Target, a hemerythrin domain-containing protein from Brevundimonas: MSDPWTLAARQGLPPELSALCQSLPRARATDAQLSDLARFWLQMHDGFRRETAMMAAAASDLRAGRADARGFHDRALPVLAGFLQHLDGHHRIETGHYFPQFRRLDTRLQPALDLLDRDHDAIHAHLEALAATGNALHQAVRSGSPAADAALRLADTLDAAQTPLARHLDDEEDIVVPVLQRAGVG

Starting design, a 69-residue minibinder: LLSKDILDDEEFFKKYKKWYYYHGIVVALEERLEKNPDDTELRRRLKAAKKKYEQAKKEWQELIKEHLR

Computed backbone of the complex, before any changes:
Amino acid sequence: MSDPWTLAARQGLPPELSALCQSLPRARATDAQLSDLARFWLQMHDGFRRETAMMAAAASDLRAGRADARGFHDRALPVLAGFLQHLDGHHRIETGHYFPQFRRLDTRLQPALDLLDRDHDAIHAHLEALAATGNALHQAVRSGSPAADAALRLADTLDAAQTPLARHLDDEEDIVVPVLQRAGVG
Amino acid sequence: LLSKDILDDEEFFKKYKKWYYYHGIVVALEERLEKNPDDTELRRRLKAAKKKYEQAKKEWQELIKEHLR
């Protein structure tokens, strides 16, 4: 049977994890009360959201015939390159540096951090598909080959990544922001 | 330009991690300065840390541009 709490399926955090996160001190603070580290983290997540929205808008123009494959390439590929490297690097720092600290700080967080690590694996598969389809489009445009099919394949992989990424970013913020408010995290 | 190496790029990650490191130093120094606002040595250290933070940021941003050539 399919697991309703996989990244692809879930509509929010599992109830037990949601309850845990809501029980944490200052689970959601006003912007004026956020630590600089939490603010930095949220700013980066908002950047990822803006980048995906920019690429989605370019894909919408392609599908509507308002841009051809070359126009789509010129608009989307610079954003895609930065998005791929930035998000990959962000997840590596989380998994390698921050999540181990969070596990030591509060052992009750272990199942939530395990969920987020599995999300990172699922997101990485989306990033691989984006890199492959983006590269195919880039090579078609550079070689002067017909590029329309490659452009649509990239647009499809962008569409496939939208909901999983939004789910992950929202759920991660609910878990991580309260922890980032605590002294000694850094 | 979008080589298969755009993910798991160790050169990029080294510079990106350096940027995170200096962000943490800036945050720590700002907190100390709030407690000791007249400490000129803390102000000097904060200025130096911010410069390194901005330099590290510029370095990883330049690596992204190289994938687009």
């Amino acid at each position: 049977m399919s697991d309703p709490w996989t990244l692809a399926a879930r509509q929010g955090l599992p109830p037990e994890l949601s309850a845990l996160c809501q029980s944490l001190p200052r689970a959601r603070a006003t912007d004026a009360q956020l630590s600089d580290l939490a603010r930095f983290w949220l700013q980066m997540h908002d950047g990822f959201r803006r980048e995906t929205a920019m690429m989605a808008a370019a894909a919408s123009d392609l599908r509507a015939g308002r841009a051809d494959a070359r126009g789509f390439h010129d608009r989307a590929l610079p954003v895609l390159a930065g998005f791929l490297q930035h998000l990959d690097g962000h997840h590596r720092i989380e998994t390698g540096h921050y999540f181990p600290q969070f596990r030591r700080l509060d052992t009750r967080l272990q199942p939530a951090l395990d969920l987020l690590d599995r999300d990172h694996d699922a997101i990485h598969a989306h990033l691989e598909a984006l890199a492959a389809t983006g590269n195919a489009l880039h090579q078609a445009v550079r070689s002067g080959s017909p590029a329309a099919d490659a452009a649509l394949r990239l647009a499809d992989t962008l569409d496939a990544a939208q909901t999983p990424l939004a789910r992950h970013l929202d759920d991660e913020e609910d878990i991580v922001v309260p922890v980032l408010q605590r002294a000694g995290v850094g | 330009l979008l080589s298969k190496d755009i993910l798991d790029d160790e050169e990029f990650f080294k510079k990106y991690k350096k940027w995170y490191y200096y962000h943490g130093i800036v945050v720590a120094l700002e907190e100390r300065l709030e407690k000791n606002p007249d400490d000129t040595e803390l102000r000097r250290r904060l200025k130096a840390a911010k410069k390194k933070y901005e330099q590290a940021k510029k370095e990883w941003q330049e690596l992204i541009k190289e994938h687009l050539r």

The site was largely helical. Binder helix 1 lay against target Ala81, Leu84 and Leu127, helix 2 ran past target Arg92, Ile93, Phe40 and Asp36, and helix 3 covered target Pro78 and Gln85. No measurements entered this work; all structures and effects were predicted. Each step mutated the best binder so far, called the parent.

Step 1 changed leucine 1 to threonine and glutamate 10 to proline, with a predicted effect that was strongly unfavorable for binding. The variant could not be placed reliably. Leu1 had only grazed the target, whereas Glu10 had formed a salt bridge with target Arg92. Proline cannot supply that charge and may have disturbed helix 2.

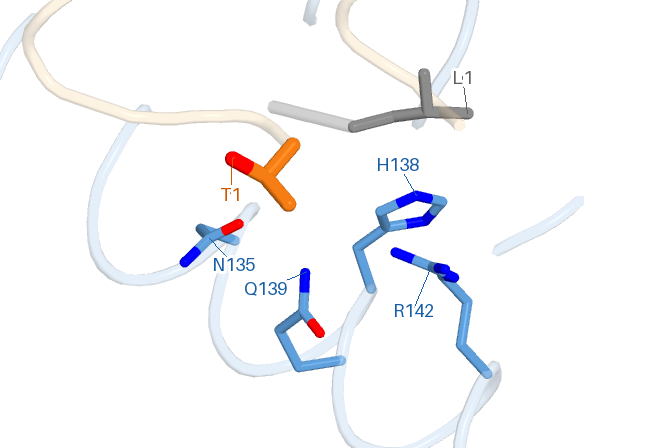
Leucine 1 to threonine near target Asn135 and His138, with the old side chain gray, the new one orange and target residues blue. In every panel, a dashed line is a polar contact in that particular model; a bond that most other predictions lack is treated as absent in the text.

With leucine 2 changed to serine and glutamate 31 to arginine in step 2, the binder was predicted to outbind the parent and replaced it. Ser2 gave up the leucine's packing on target Leu77, Ala81, Gly134 and Asn135, but binder Leu1 moved onto Ala81 and Asn135. Arg31 brought a positive charge near target Asp36, though it made only slight contact.

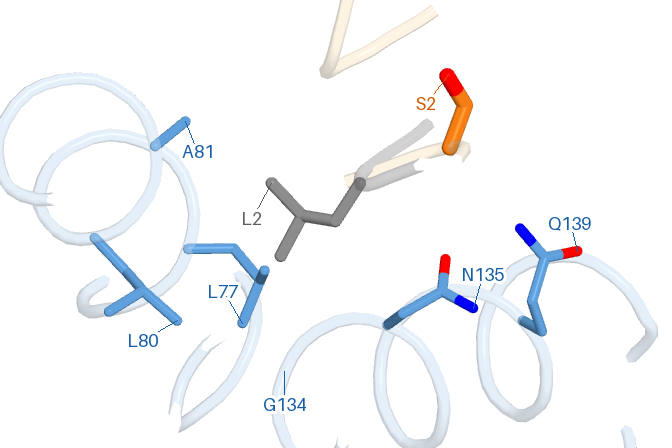
Leucine 2 to serine near target Leu77, Ala81 and Asn135.

When the binder took on phenylalanine 13 to methionine and valine 27 to leucine in step 3, its predicted engagement was impaired. Met13 still lay on target Gly89 and Arg92 but lost Ile93, suggesting that a flat ring covered this surface better. Leu27 added contact with target Leu37.

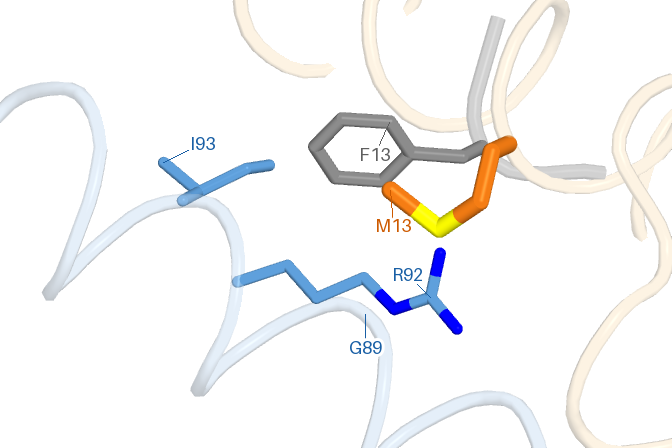
Phenylalanine 13 to methionine near target Gly89, Arg92 and Ile93.

In the step 4 variant, leucine 1 to methionine with lysine 17 to leucine, predicted recognition was poorer. Leu1 had covered target Leu77, Ala81, Gly134 and Asn135, whereas Met1 reached only Asn135. Leu17 kept the lysine's contact with target Ile93, but hydrogen bonds to target Gln85 and His86 disappeared elsewhere.

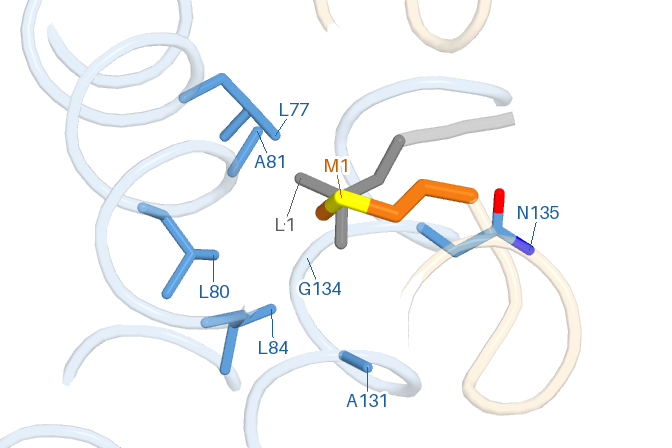
Leucine 1 to methionine near target Leu77, Ala81 and Asn135.

Step 5, leucine 7 to histidine with glutamate 10 to leucine, was predicted to give a severely impaired binder. No dependable pose emerged. Leu7 had nestled among target Leu84, Asp88, His124, Leu127 and Glu128, where a polar ring may fit poorly, and Leu10 could not form the salt bridge to target Arg92.

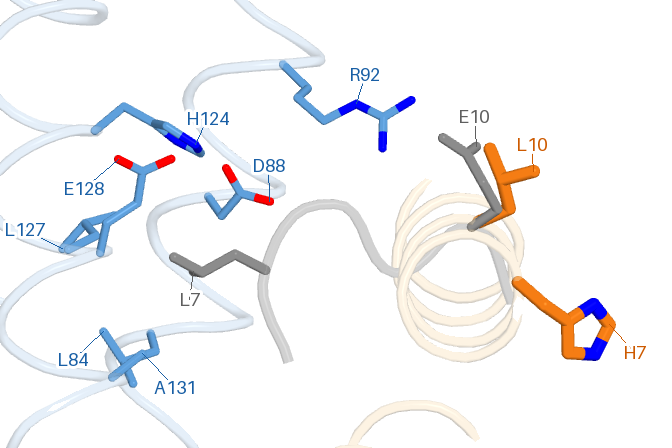
Leucine 7 to histidine and glutamate 10 to leucine, overlaid on the earlier pose near target Leu84, Arg92 and Leu127.

Step 6 changed serine 3 to leucine and phenylalanine 12 to methionine, with a favorable predicted effect, and the variant became the parent. Ser3 had made no stable contact. In a shifted pose, Leu3 covered target Ala81, Leu84, Gly134 and Asn135, displacing binder Leu1 from a patch that seemed to suit an aliphatic side chain. Met12 kept the phenylalanine's contact with target Gln85.

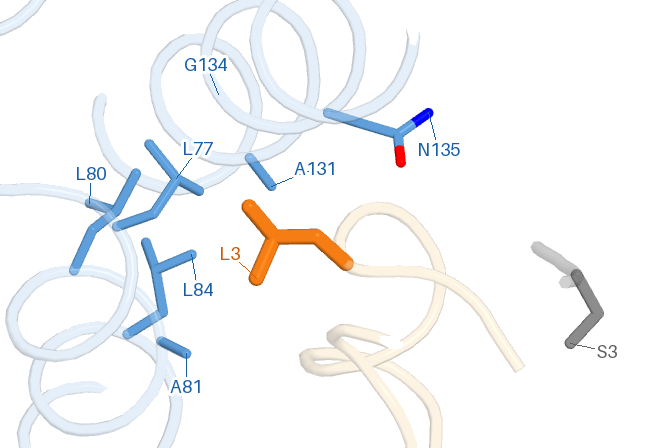
Serine 3 to leucine near target Ala81, Leu84 and Asn135, with the old binder overlaid on the new pose.

With methionine 12 changed to alanine and tyrosine 20 to histidine in step 7, the binder was expected to outbind the parent, and both mutations were kept. Ala12 still touched target Gln85, so bulk seemed unnecessary there. His20 retained packing on target Phe40, Met44 and Ile93, but hydrogen-bonded to Tyr98 instead of His90. Binder Glu34 gained a salt bridge to target Arg39, while binder Tyr16 lost its hydrogen bonds to target His86.

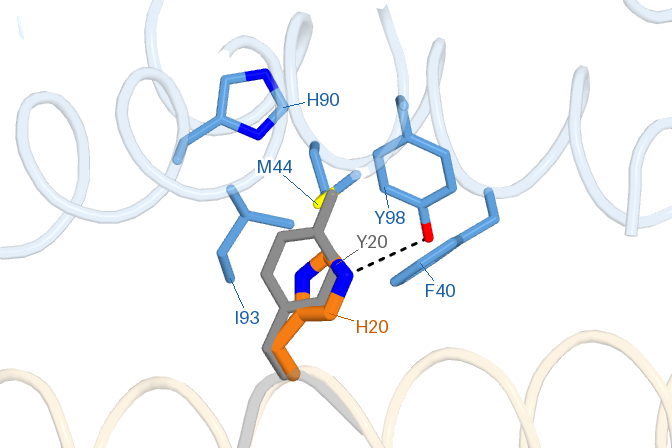
Tyrosine 20 to histidine near target Phe40, His90 and Tyr98.

When glutamine 61 became tryptophan and isoleucine 64 became valine in step 8, predicted engagement was enhanced, giving a new parent. Gln61 had lacked a lasting contact, whereas Trp61 rested on target Pro78, a common pairing of aromatic and proline rings. The smaller Val64 preserved contact with target Ala81 and Gln85, and the binder's Leu3 backbone gained a hydrogen bond to target Asn135.

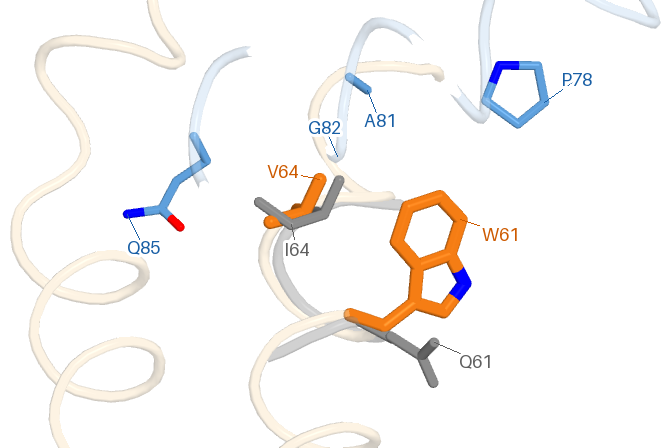
Isoleucine 64 to valine and glutamine 61 to tryptophan near target Pro78, Ala81 and Gln85.

In the step 9 variant, isoleucine 6 to glycine with histidine 23 to arginine, modelled recognition was much poorer. Ile6 had covered target Ala81, Leu84 and Gln85; Gly6 merely brushed Gln85 and may have loosened helix 1. Arg23 kept the contact with target Phe40 and added Met44.

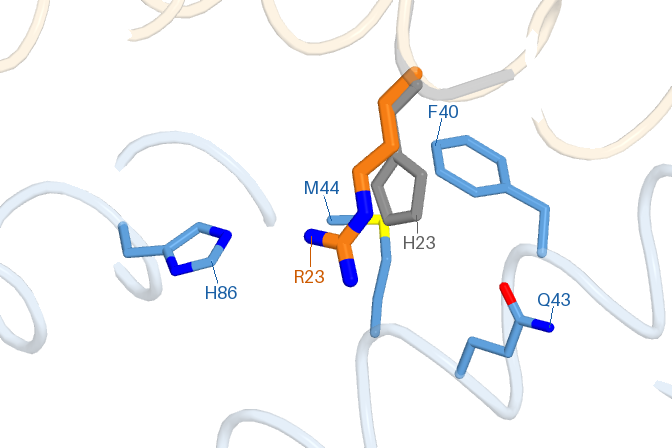
Histidine 23 to arginine near target Phe40 and Met44.

Step 10, glutamate 10 to tyrosine with tyrosine 16 to glycine, was predicted to give a greatly weakened binder. Its position on the target was unresolved. The mutations removed both the charge paired with target Arg92 and the ring that had spanned target His86, Gly89, His90 and Ile93; either loss could have been responsible.

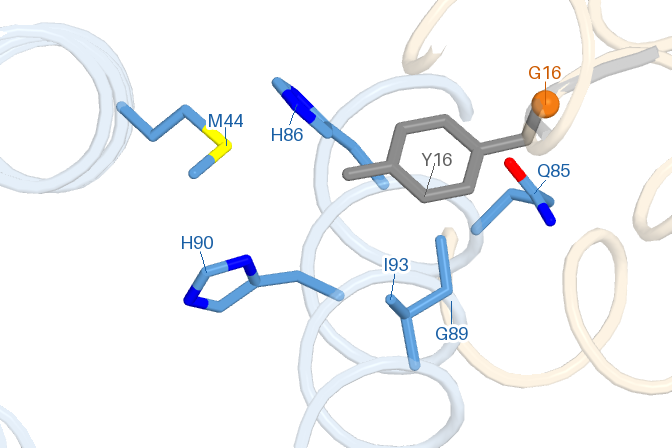
Tyrosine 16 to glycine, overlaid on the earlier pose near target His86, Gly89 and His90.

Step 11 changed phenylalanine 13 to tryptophan and lysine 17 to phenylalanine, with a strongly unfavorable predicted effect. No credible complex was obtained. Both original residues had touched target Ile93 from adjacent helical turns, so the bulkier rings may have crowded that surface.

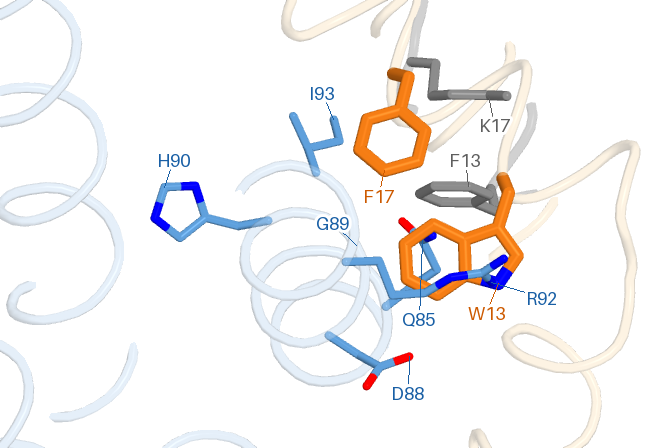
Phenylalanine 13 to tryptophan and lysine 17 to phenylalanine, overlaid on the earlier pose near target Gly89, Arg92 and Ile93.

With phenylalanine 13 changed to methionine and lysine 17 to arginine in step 12, the binder was predicted to fall far short of the parent. Met13 left target Gly89, Arg92 and Ile93 for Gln85, and Arg17 lost Ile93. Binder His20 also lost its hydrogen bond to target Tyr98, suggesting that helix 2 had become poorly seated.

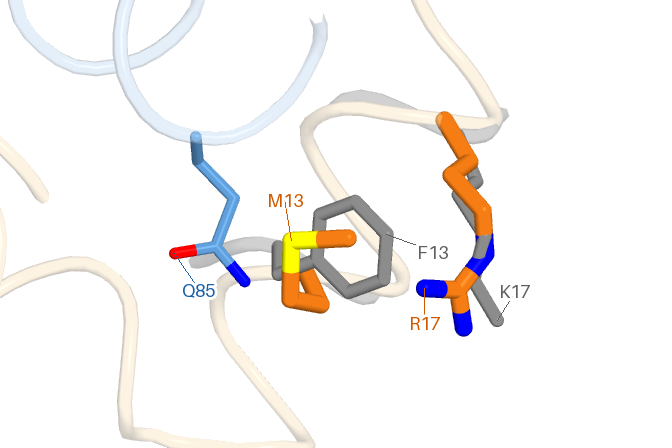
Phenylalanine 13 to methionine and lysine 17 to arginine near target Gln85, with the old binder overlaid on the new pose.

When arginine 31 became leucine and glutamate 34 became glutamine in step 13, predicted engagement was preserved, and the parent was retained. Arg31 had by then formed a salt bridge with target Asp36 and hydrogen bonds to the target backbone at Ala32 and Leu34. Leu31 simply leaned on target Asp36 and Arg39, and Gln34 lost the Arg39 salt bridge. Relief of repulsion between binder Arg31 and target Arg39 may have offset these losses.

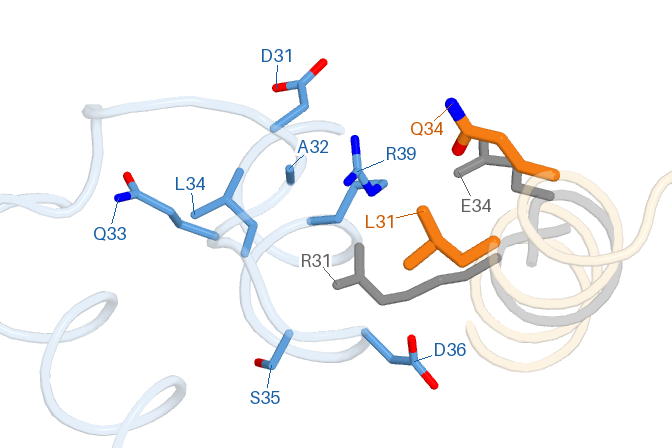
Arginine 31 to leucine and glutamate 34 to glutamine near target Asp36 and Arg39.

In the step 14 variant, lysine 17 to threonine with arginine 31 to tryptophan, computed recognition was far poorer. The short Thr17 no longer reached target Ile93. Trp31 touched target Asp36 and Arg39 much as the tolerated leucine had, which pointed toward position 17, although the tryptophan's bulk could have contributed.

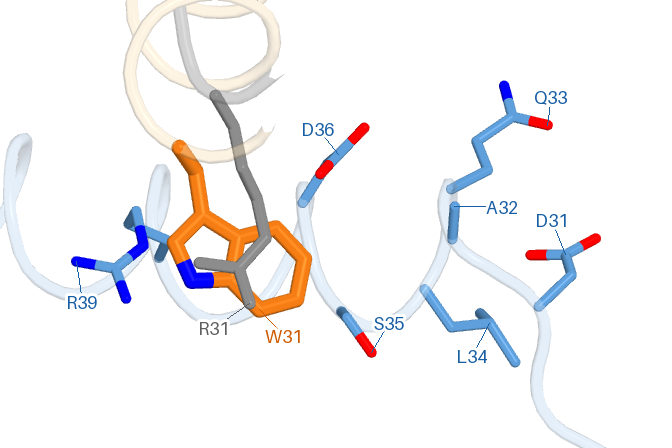
Arginine 31 to tryptophan near target Asp36 and Arg39.

Step 15, isoleucine 6 to glutamate with glutamate 34 to leucine, was predicted to give an impaired binder. Glu6 lost target Gln85 and placed a charge against the nonpolar Ala81 and Leu84. Leu34 gave up the salt bridge to target Arg39, but that loss had been tolerated before, making position 6 the likelier cause.

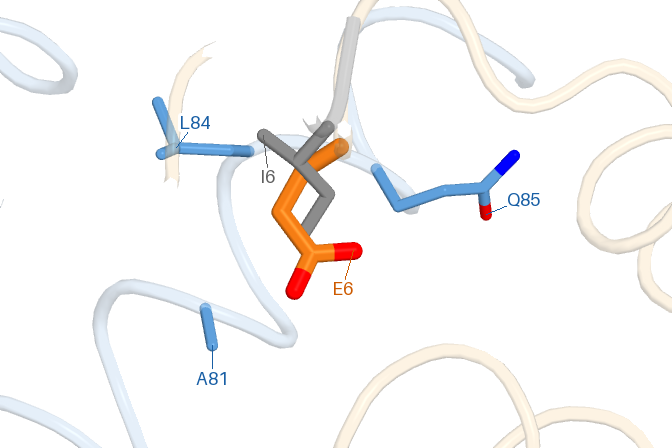
Isoleucine 6 to glutamate near target Ala81, Leu84 and Gln85.

Step 16 changed glycine 24 to valine and glutamate 34 to glutamine, with a neutral predicted effect, and neither was kept. Gly24 had grazed target Phe40, whereas Val24 lay against both Leu37 and Phe40. This brought no net gain, perhaps because Gln34 lost target Arg39 and binder His20 lost target Met44.

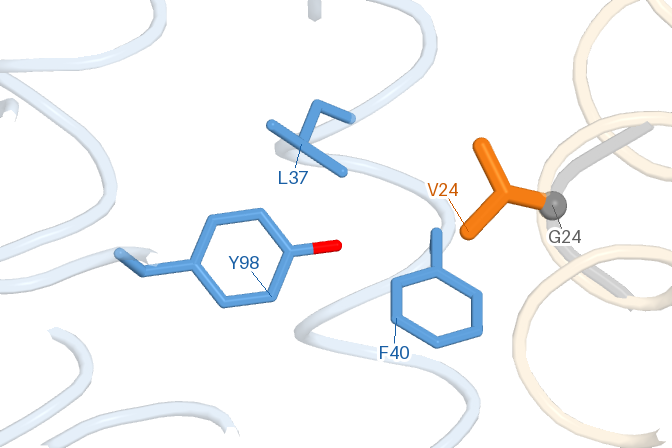
Glycine 24 to valine near target Leu37 and Phe40.

With histidine 20 changed to methionine and valine 27 to tryptophan in step 17, the binder was expected to underperform the parent by a wide margin. It adopted a different pose, with Met20 on target Met54, away from the histidine's site beside Phe40 and Tyr98. Trp27 kept neither of the valine's partners, target Arg39 and Phe40. A lost hydrogen bond or excess bulk could have dislodged the helix.

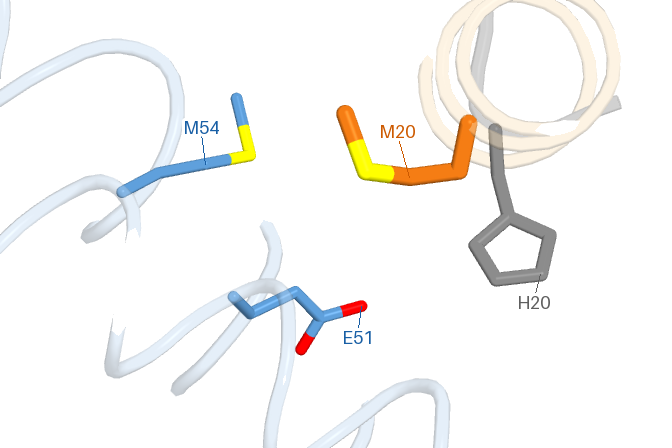
Histidine 20 to methionine near target Glu51 and Met54, with the old binder overlaid on the new pose.

When glycine 24 became proline and arginine 69 became glutamine in step 18, predicted engagement was essentially unchanged, and the parent stood. Pro24 sat more fully on target Phe40 than glycine had, while binder His20 again lost target Met44. Arg69 had skimmed target His138 and Arg142, and Gln69 made a backbone hydrogen bond to Arg142.

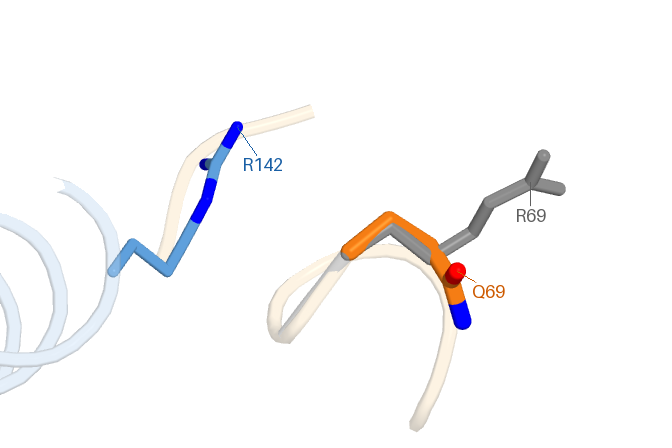
Arginine 69 to glutamine near target Arg142.

The best design overall came from step 8 and was predicted to bind far better than the start, with a confidently modelled interface. It carried Ser2, Leu3, Ala12, His20, Arg31, Trp61 and Val64: LSLKDILDDEEAFKKYKKWHYYHGIVVALERRLEKNPDDTELRRRLKAAKKKYEQAKKEWWELVKEHLR

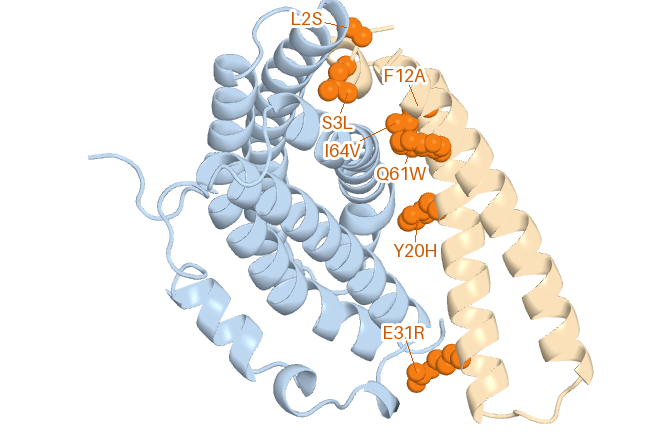
The final complex, with the target pale blue, the binder pale orange and side chains differing from the start as orange spheres.

Because mutations came in pairs, individual preferences remained inferences. The predictions favored aliphatic side chains at binder positions 3, 6 and 7, covering the surface around target Leu84. In helix 2 they favored glutamate 10 opposite target Arg92, phenylalanine 13 and tyrosine 16 over target Gly89 and Ile93, and lysine 17 alongside. Position 20 suited a hydrogen-bonding ring such as histidine near target Phe40 and Tyr98. Helix 3 did well with tryptophan 61 on target Pro78 and valine 64 on target Ala81.

Binder positions 12, 24, 31, 34 and 69 appeared more forgiving. The predictions argued against glycine or glutamate at 6, histidine at 7, and residues larger than valine at 27. Every variant that replaced binder Glu10, Phe13 or Lys17 was predicted to bind less well.